The target was a phosphotransferase system EIIB component type 2/3 domain-containing protein from Bacillota.

Target sequence: MQSKRKILVICALGYATSTMIKKTIEDFLKEKGISGWKVDAVGLNMSEGPVKDAAVIVSSLELNPKDYAVPIVNGISLISGINKEGALKEILELVQKAEAANG

Starting antibody Fv, numbered sequentially along each chain: VH: EVQLLESGGGLVQPGGSLRLSCAASGFTFSDSDFSWVRQAPGKGLEWVSSIYSYDGKTYYADSVKGRFTISRDNSKNTLYLQMNSLRAEDTAVYYCARSSHDEGGELLGMDVWGQGTTVTVSS VL: QAVLTQPASLSASPGASASLTCTLRSGISVRFNFIYWYQQKPGSPPQYLLRYLTDTEKQQGSGVPSRFSGSKDASANAGILLISGLQSEDEADYYCMIHRGTGRVFGGGTKLTVL

Here is the predicted structure of the unmutated complex.
């Protein structure tokens, strides 16, 4: 089964904070030479459809993992700067795992 | 002490204009998001407009879009609402309100409100 | 079809609990919306009480007593404001609010009488 190469950023609003997280992830993937991935930002109340196409969720919210079929990474670190490198490393590992699973 | 103080309300005829001001003190104005919320006599709360600090973008309720303009002057710590083409149904108390973000960047509620300024649109 | 529906009034005794509901219109899921709650006393501006998404994703307004809490009834598609240990000063109008896209929508408000 092929997951799309999409990272979905979910915040309370699909605007200010989620745009900052999206930009941070895009810059990180570019720095690592990773291409072919889409990073989309959405507000929680608009996320139900978009989540179905995601391989990884990054969120500033404490989402219930039972409601989602894919891993959720804590996005607060990308805003605050506290443990930012840890969050980015987790994203990288999940991206690499998704690429390996799909060939 | 964190405060918001509205001014500029008054009596105006239909089709007229008013500019509301909201003077802020006690917090970093440029880091906050702001909204105007109105309340018609004996009625509930109605969101009017918001301005976001992150990118300066503005948003409006459909009932005021094209007639009202929200703006901010960070050098004066002041929020504005320019109201043009006023109608009787715009009669209300107008509140300015601040939203801030928690440490994780999530939008908090409108946690500081002014006392309101009254706009009466009557022929 | 109102986006948010609140009962117009509710009465409860001092020391009891009050459950204020905020029902979302069909097609808008309470599970995917923060519910914000505001209190307004006569002659005063509204005051922020709290927001609630889940038990682990919620926030209490500054200085708001812990006897105010949020929850949801998913089967009714409703947010709930619970006020326990009711005091006379809790007599007020209560508004719920959600975000809709880039905008915000308030419920019609509930007048809580403590008698």

All structures and binding effects described here were computed, not measured.

## Design 1: light-chain T54K

Light-chain T54K altered CDR-L2 of the starting baseline, whose pose was too uncertain to assign contacts. The ranking hardly moved, and the substitution was not kept. The pose remained unresolved.

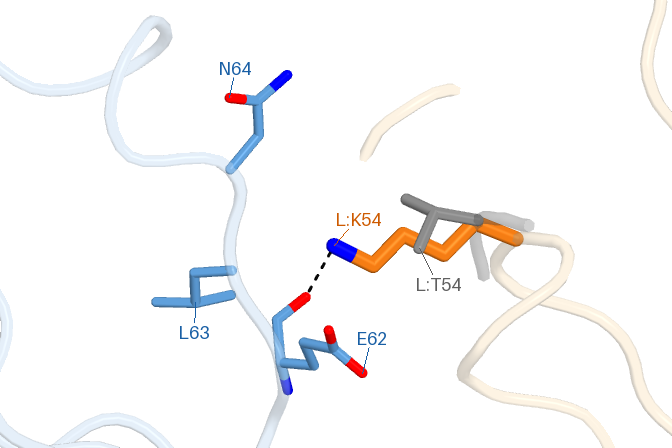
Light-chain T54K (old side chain gray, new orange) with target E62, L63 and N64 (blue). These views use one predicted model apiece and draw its polar contacts as dashes; a bond that most other predictions lack is treated as absent in the text.

## Design 2: light-chain E57Y

Light-chain E57Y replaced a CDR-L2 glutamate, also without assignable contacts, with an aromatic residue. The design ranked lower than the baseline and was dropped. Without a reliable pose, no structural reason could be given.

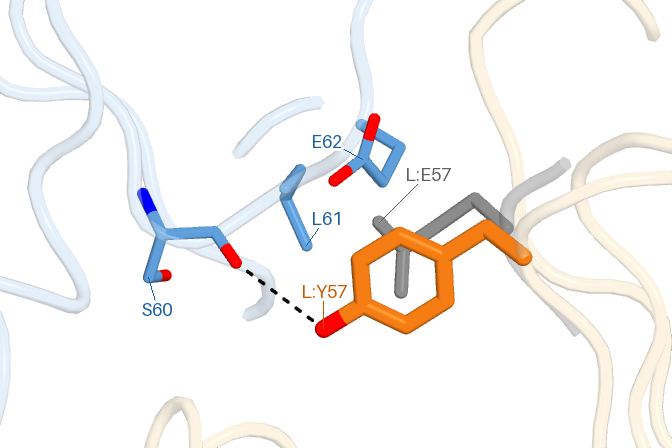
Light-chain E57Y with target S60, L61 and E62.

## Design 3: heavy-chain G104Y

Heavy-chain G104Y added a large side chain in CDR-H3, where the glycine's partners were unknown. This design came out far ahead in the prediction and became the baseline. In the now defined pose, Y104 lay against target helix residues I76 and I79, and its backbone hydrogen-bonded to target T17. The ring probably covered a hydrophobic patch, and replacing glycine may also have stiffened the loop.

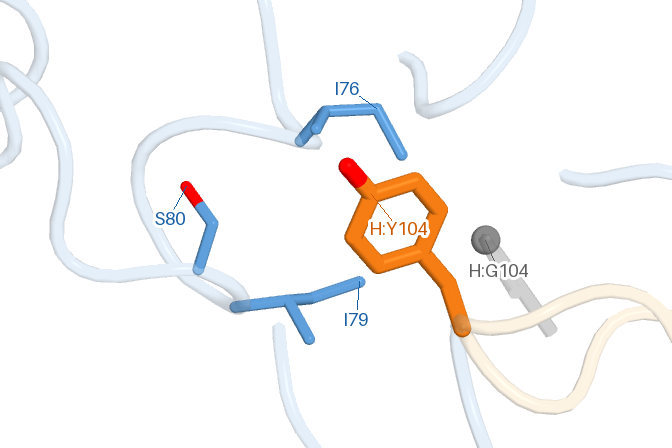
Heavy-chain G104Y with target I76, I79 and S80, the old binder superimposed on the new pose.

## Design 4: light-chain R51P

Light-chain R51P replaced a framework arginine that only grazed target A12. It was predicted to destabilize the complex greatly and was discarded. Proline made no persistent target contact. Heavy-chain Y52 lost target L13, although heavy-chain Y104 gained target S80 and light-chain T56 and E57 reached target E62. Proline restricts the backbone and lacks an amide hydrogen, so it may have distorted the framework supporting CDR-L2.

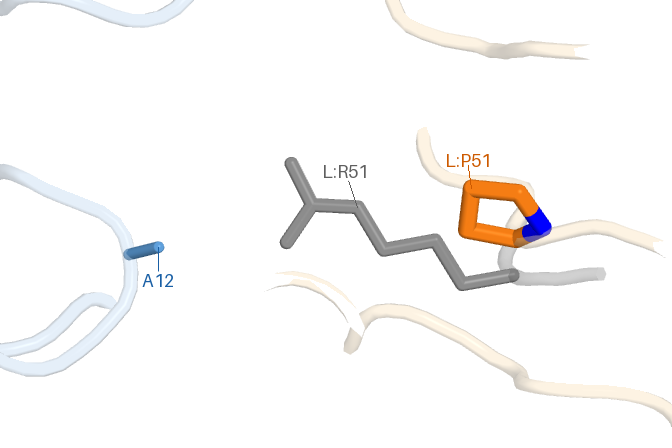
Light-chain R51P with target A12.

## Design 5: heavy-chain Y104L

Heavy-chain Y104L exchanged the ring covering target I76 and I79 for a branched aliphatic group. The design was inferior by the score, so tyrosine stayed. Leucine kept target I76 and the backbone hydrogen bond to target T17 but missed I79, while heavy-chain E106 lost target C11. Hydrophobicity alone seemed insufficient here.

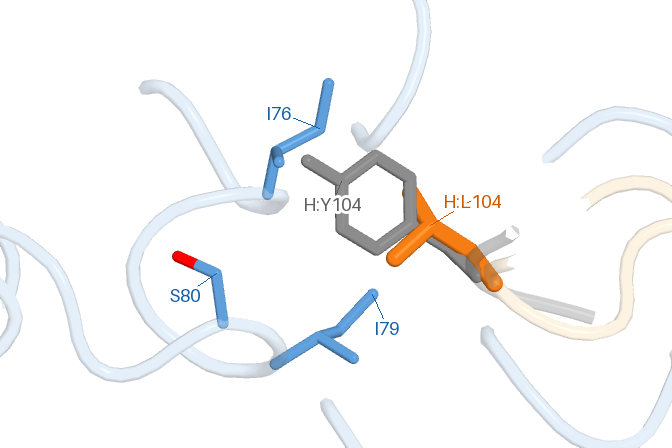
Heavy-chain Y104L with target I76, I79 and S80.

## Design 6: heavy-chain L107T

Heavy-chain L107T shortened a CDR-H3 residue resting on target L13. The prediction was essentially unchanged, and leucine was retained. Threonine still touched L13. Heavy-chain E106 gained packing with target A12 and a hydrogen bond to target T17, whereas heavy-chain Y52 and Y54 lost target L13 and T19, respectively. These shifts may have cancelled out.

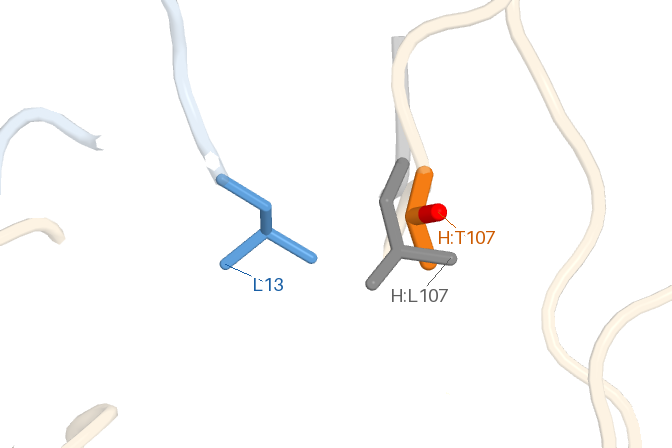
Heavy-chain L107T with target L13.

## Design 7: heavy-chain Y59L, light-chain F32Y and L53T

Heavy-chain Y59L was combined with light-chain F32Y and L53T. Y59 had no lasting target contact, F32 touched target E48, D67 and Y68, and L53 met target L44. The combination came out behind the baseline and was set aside.

Heavy-chain L59 likewise made no lasting contact. Light-chain Y32 kept target E48 and formed a backbone-to-backbone hydrogen bond with target N45, but lost D67 and Y68, while light-chain T53 only brushed target L44. Reduced packing may have outweighed the gains, which included heavy-chain K57 meeting target Y15, but no substitution was isolated.

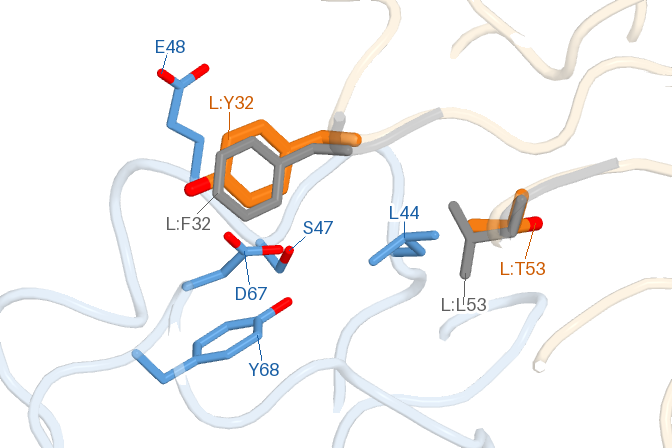
Light-chain F32Y and L53T with target L44, S47, E48, D67 and Y68.

## Design 8: heavy-chain Y54T, light-chain R31I and T56K

Heavy-chain Y54T accompanied light-chain R31I and T56K. Y54 had contacted target Y15, A16 and T19, R31 had formed a salt bridge with target D67, and T56 had skimmed target E62. The design ranked higher, and all three substitutions entered the baseline.

Heavy-chain T54 retained only target A16, while light-chain I31 and K56 packed against target D67 and E62, respectively. Light-chain L53 also reached target L61, light-chain E57 met target E62, and light-chain T54 hydrogen-bonded to the E62 backbone. A closer CDR-L2 fit plausibly outweighed the lost salt bridge, although individual contributions could not be separated.

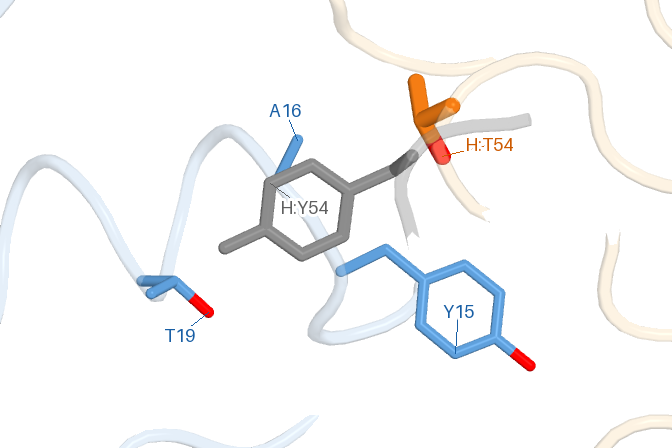
Heavy-chain Y54T with target Y15, A16 and T19.

## Design 9: heavy-chain Y104F

Heavy-chain Y104F removed the hydroxyl from the ring on target I76 and I79. It ranked about level with the baseline and was not adopted. Phenylalanine kept target I76 and the backbone bond to target T17 but lost I79, just as leucine had. Their different outcomes suggested that the aromatic ring mattered more than the hydroxyl or the I79 contact.

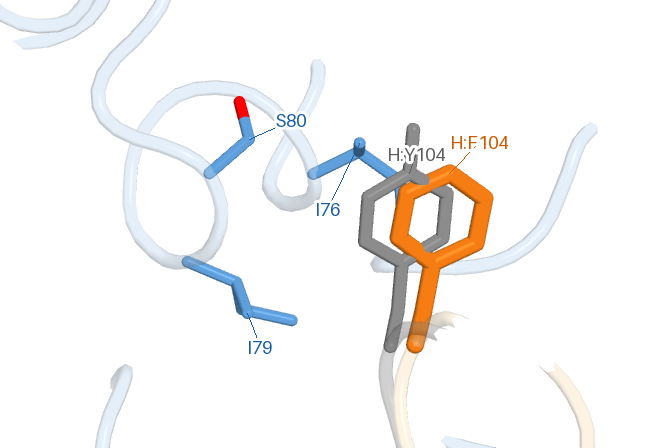
Heavy-chain Y104F with target I76, I79 and S80.

## Design 10: heavy-chain Y52F and G105A, light-chain F32M

Heavy-chain Y52F and G105A were joined by light-chain F32M. Y52 had touched target L13 and Y15, the G105 backbone had hydrogen-bonded to target T17, and F32 had contacted target E48, V51 and Y68. Far inferior by the score, the design was rejected.

Heavy-chain F52 preserved its contacts, but heavy-chain A105 disengaged and light-chain M32 lost target V51. Heavy-chain E106 also lost packing with target C11 and S60, as did light-chain F34 with target A12. A disturbed CDR-H3, the missing light-chain ring, or both could have been responsible.

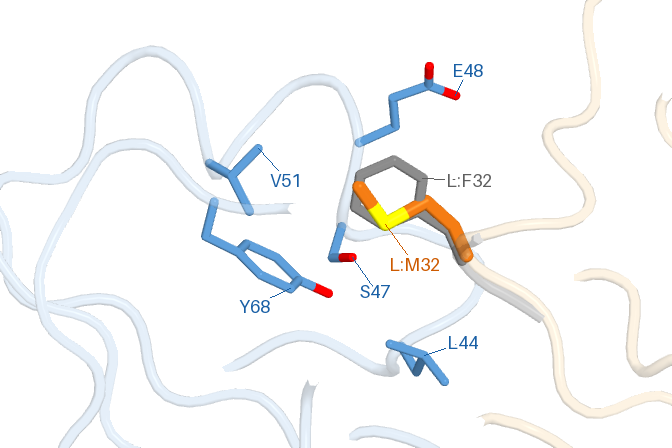
Light-chain F32M with target L44, S47, E48, V51 and Y68.

## Design 11: light-chain H99F

Light-chain H99F changed a CDR-L3 residue that touched target L13 and hydrogen-bonded through its backbone to target N45. Predicted stability was similar, and histidine remained. Phenylalanine reproduced both interactions, suggesting that either ring fitted, although heavy-chain E106 lost packing with target C11 and S60.

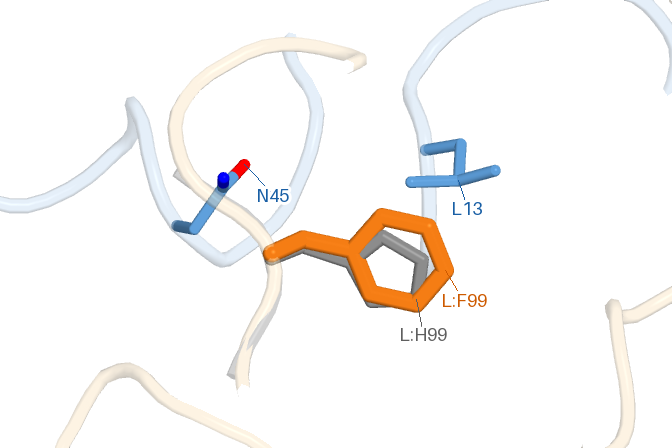
Light-chain H99F with target L13 and N45.

## Design 12: heavy-chain E106M, light-chain F32S and G101T

Heavy-chain E106M was tested with light-chain F32S and G101T. E106 had packed against target C11, T17 and S60, hydrogen-bonding to S60 and the target A12 backbone. F32 had touched target E48, V51 and Y68, and the G101 backbone had bonded to target N45. The design ranked lower, leaving the baseline in place.

Heavy-chain M106 contacted only target A12. Light-chain S32 touched target L44 and hydrogen-bonded to target E48, while light-chain T101 scarcely reached target N45. Heavy-chain Y52 and T54 lost their target packing. Methionine's inability to replace the carboxylate's hydrogen bonds was one of several possible causes.

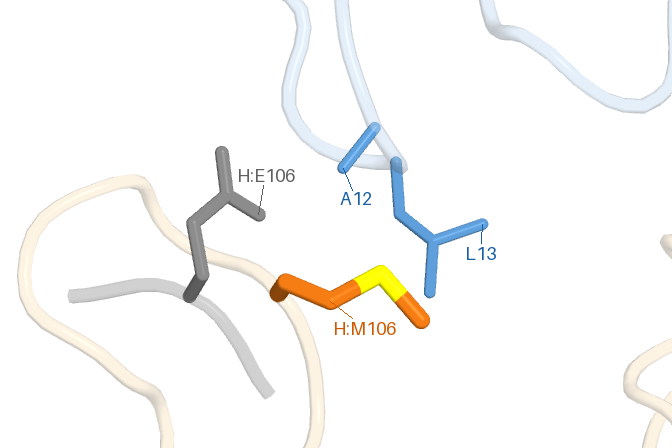
Heavy-chain E106M with target A12 and L13, the old binder superimposed on the new pose.

## Design 13: light-chain F32M

Light-chain F32M, now alone, replaced the CDR-L1 ring contacting target E48, V51 and Y68. It fell far behind in the prediction and was not kept. Methionine held E48 and Y68 but not V51; a flexible chain probably filled this site less well than a flat ring. This substitution could thus account for the decline in design 10, without showing that its companions were harmless.

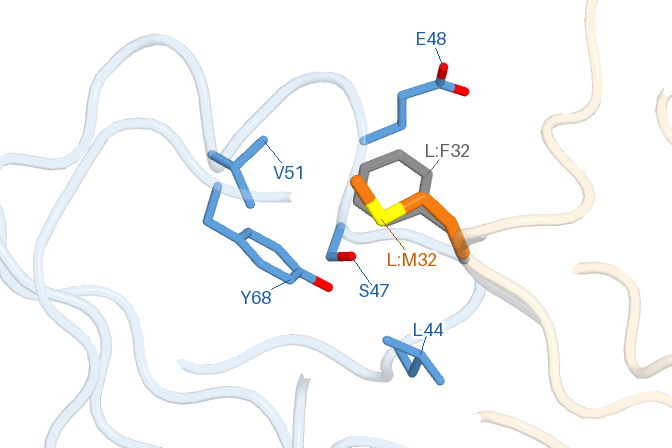
Light-chain F32M alone, with target L44, S47, E48, V51 and Y68.

## Design 14: light-chain T102Y

Light-chain T102Y enlarged a CDR-L3 residue that had no consistent target contact. It was predicted to stabilize the complex and joined the baseline. Tyrosine reached target L13, Y15 and M46, and heavy-chain D55 gained target Y15, although light-chain L53 lost target L61. The ring likely buried nonpolar surface beyond threonine's reach.

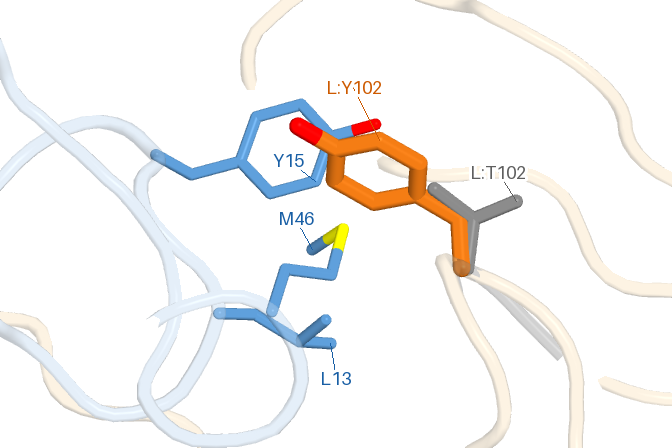
Light-chain T102Y with target L13, Y15 and M46.

## Design 15: light-chain R100H

Light-chain R100H replaced a CDR-L3 arginine in marginal contact with target N45. The design roughly tied with the baseline, which was retained. Histidine was equally peripheral, probably explaining the tolerance, although light-chain Y102 lost target Y15.

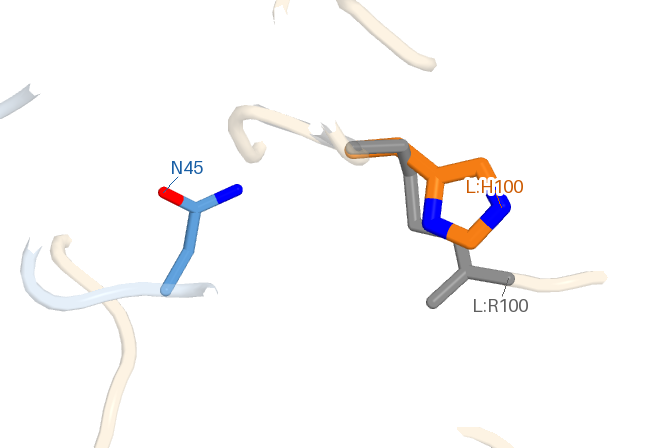
Light-chain R100H with target N45.

## Final design and target preferences

Design 14 was best overall and ranked far higher than the start. It carried heavy-chain Y54T and G104Y and light-chain R31I, T56K and T102Y.

Final sequence: VH: EVQLLESGGGLVQPGGSLRLSCAASGFTFSDSDFSWVRQAPGKGLEWVSSIYSTDGKTYYADSVKGRFTISRDNSKNTLYLQMNSLRAEDTAVYYCARSSHDEYGELLGMDVWGQGTTVTVSS VL: QAVLTQPASLSASPGASASLTCTLRSGISVIFNFIYWYQQKPGSPPQYLLRYLTDKEKQQGSGVPSRFSGSKDASANAGILLISGLQSEDEADYYCMIHRGYGRVFGGGTKLTVL

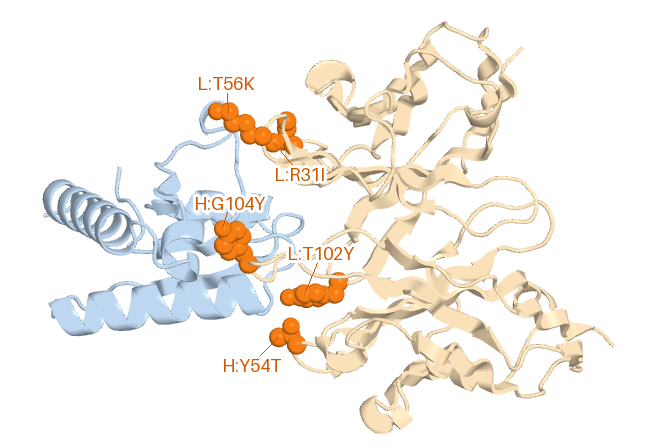
The final complex, with the target pale blue, the binder pale orange and side chains differing from the start as orange spheres.

The predictions favored aromatic side chains at key sites: tyrosine or phenylalanine at heavy-chain 104 against target I76, phenylalanine at light-chain 32 against target E48 and Y68, and tyrosine at light-chain 102 over target L13, Y15 and M46.

With support only from combined substitutions, they also favored heavy-chain E106 hydrogen-bonding to target A12 and S60, glycines at heavy-chain 105 and light-chain 101 bonding to target T17 and N45, respectively, and CDR-L2 lying close to target E62. Heavy-chain 107 and light-chain 99 and 100 tolerated the alternatives tried. The predictions disfavored glycine or leucine at heavy-chain 104, methionine at light-chain 32, proline at light-chain framework position 51 and, in an uncertain pose, tyrosine at light-chain 57.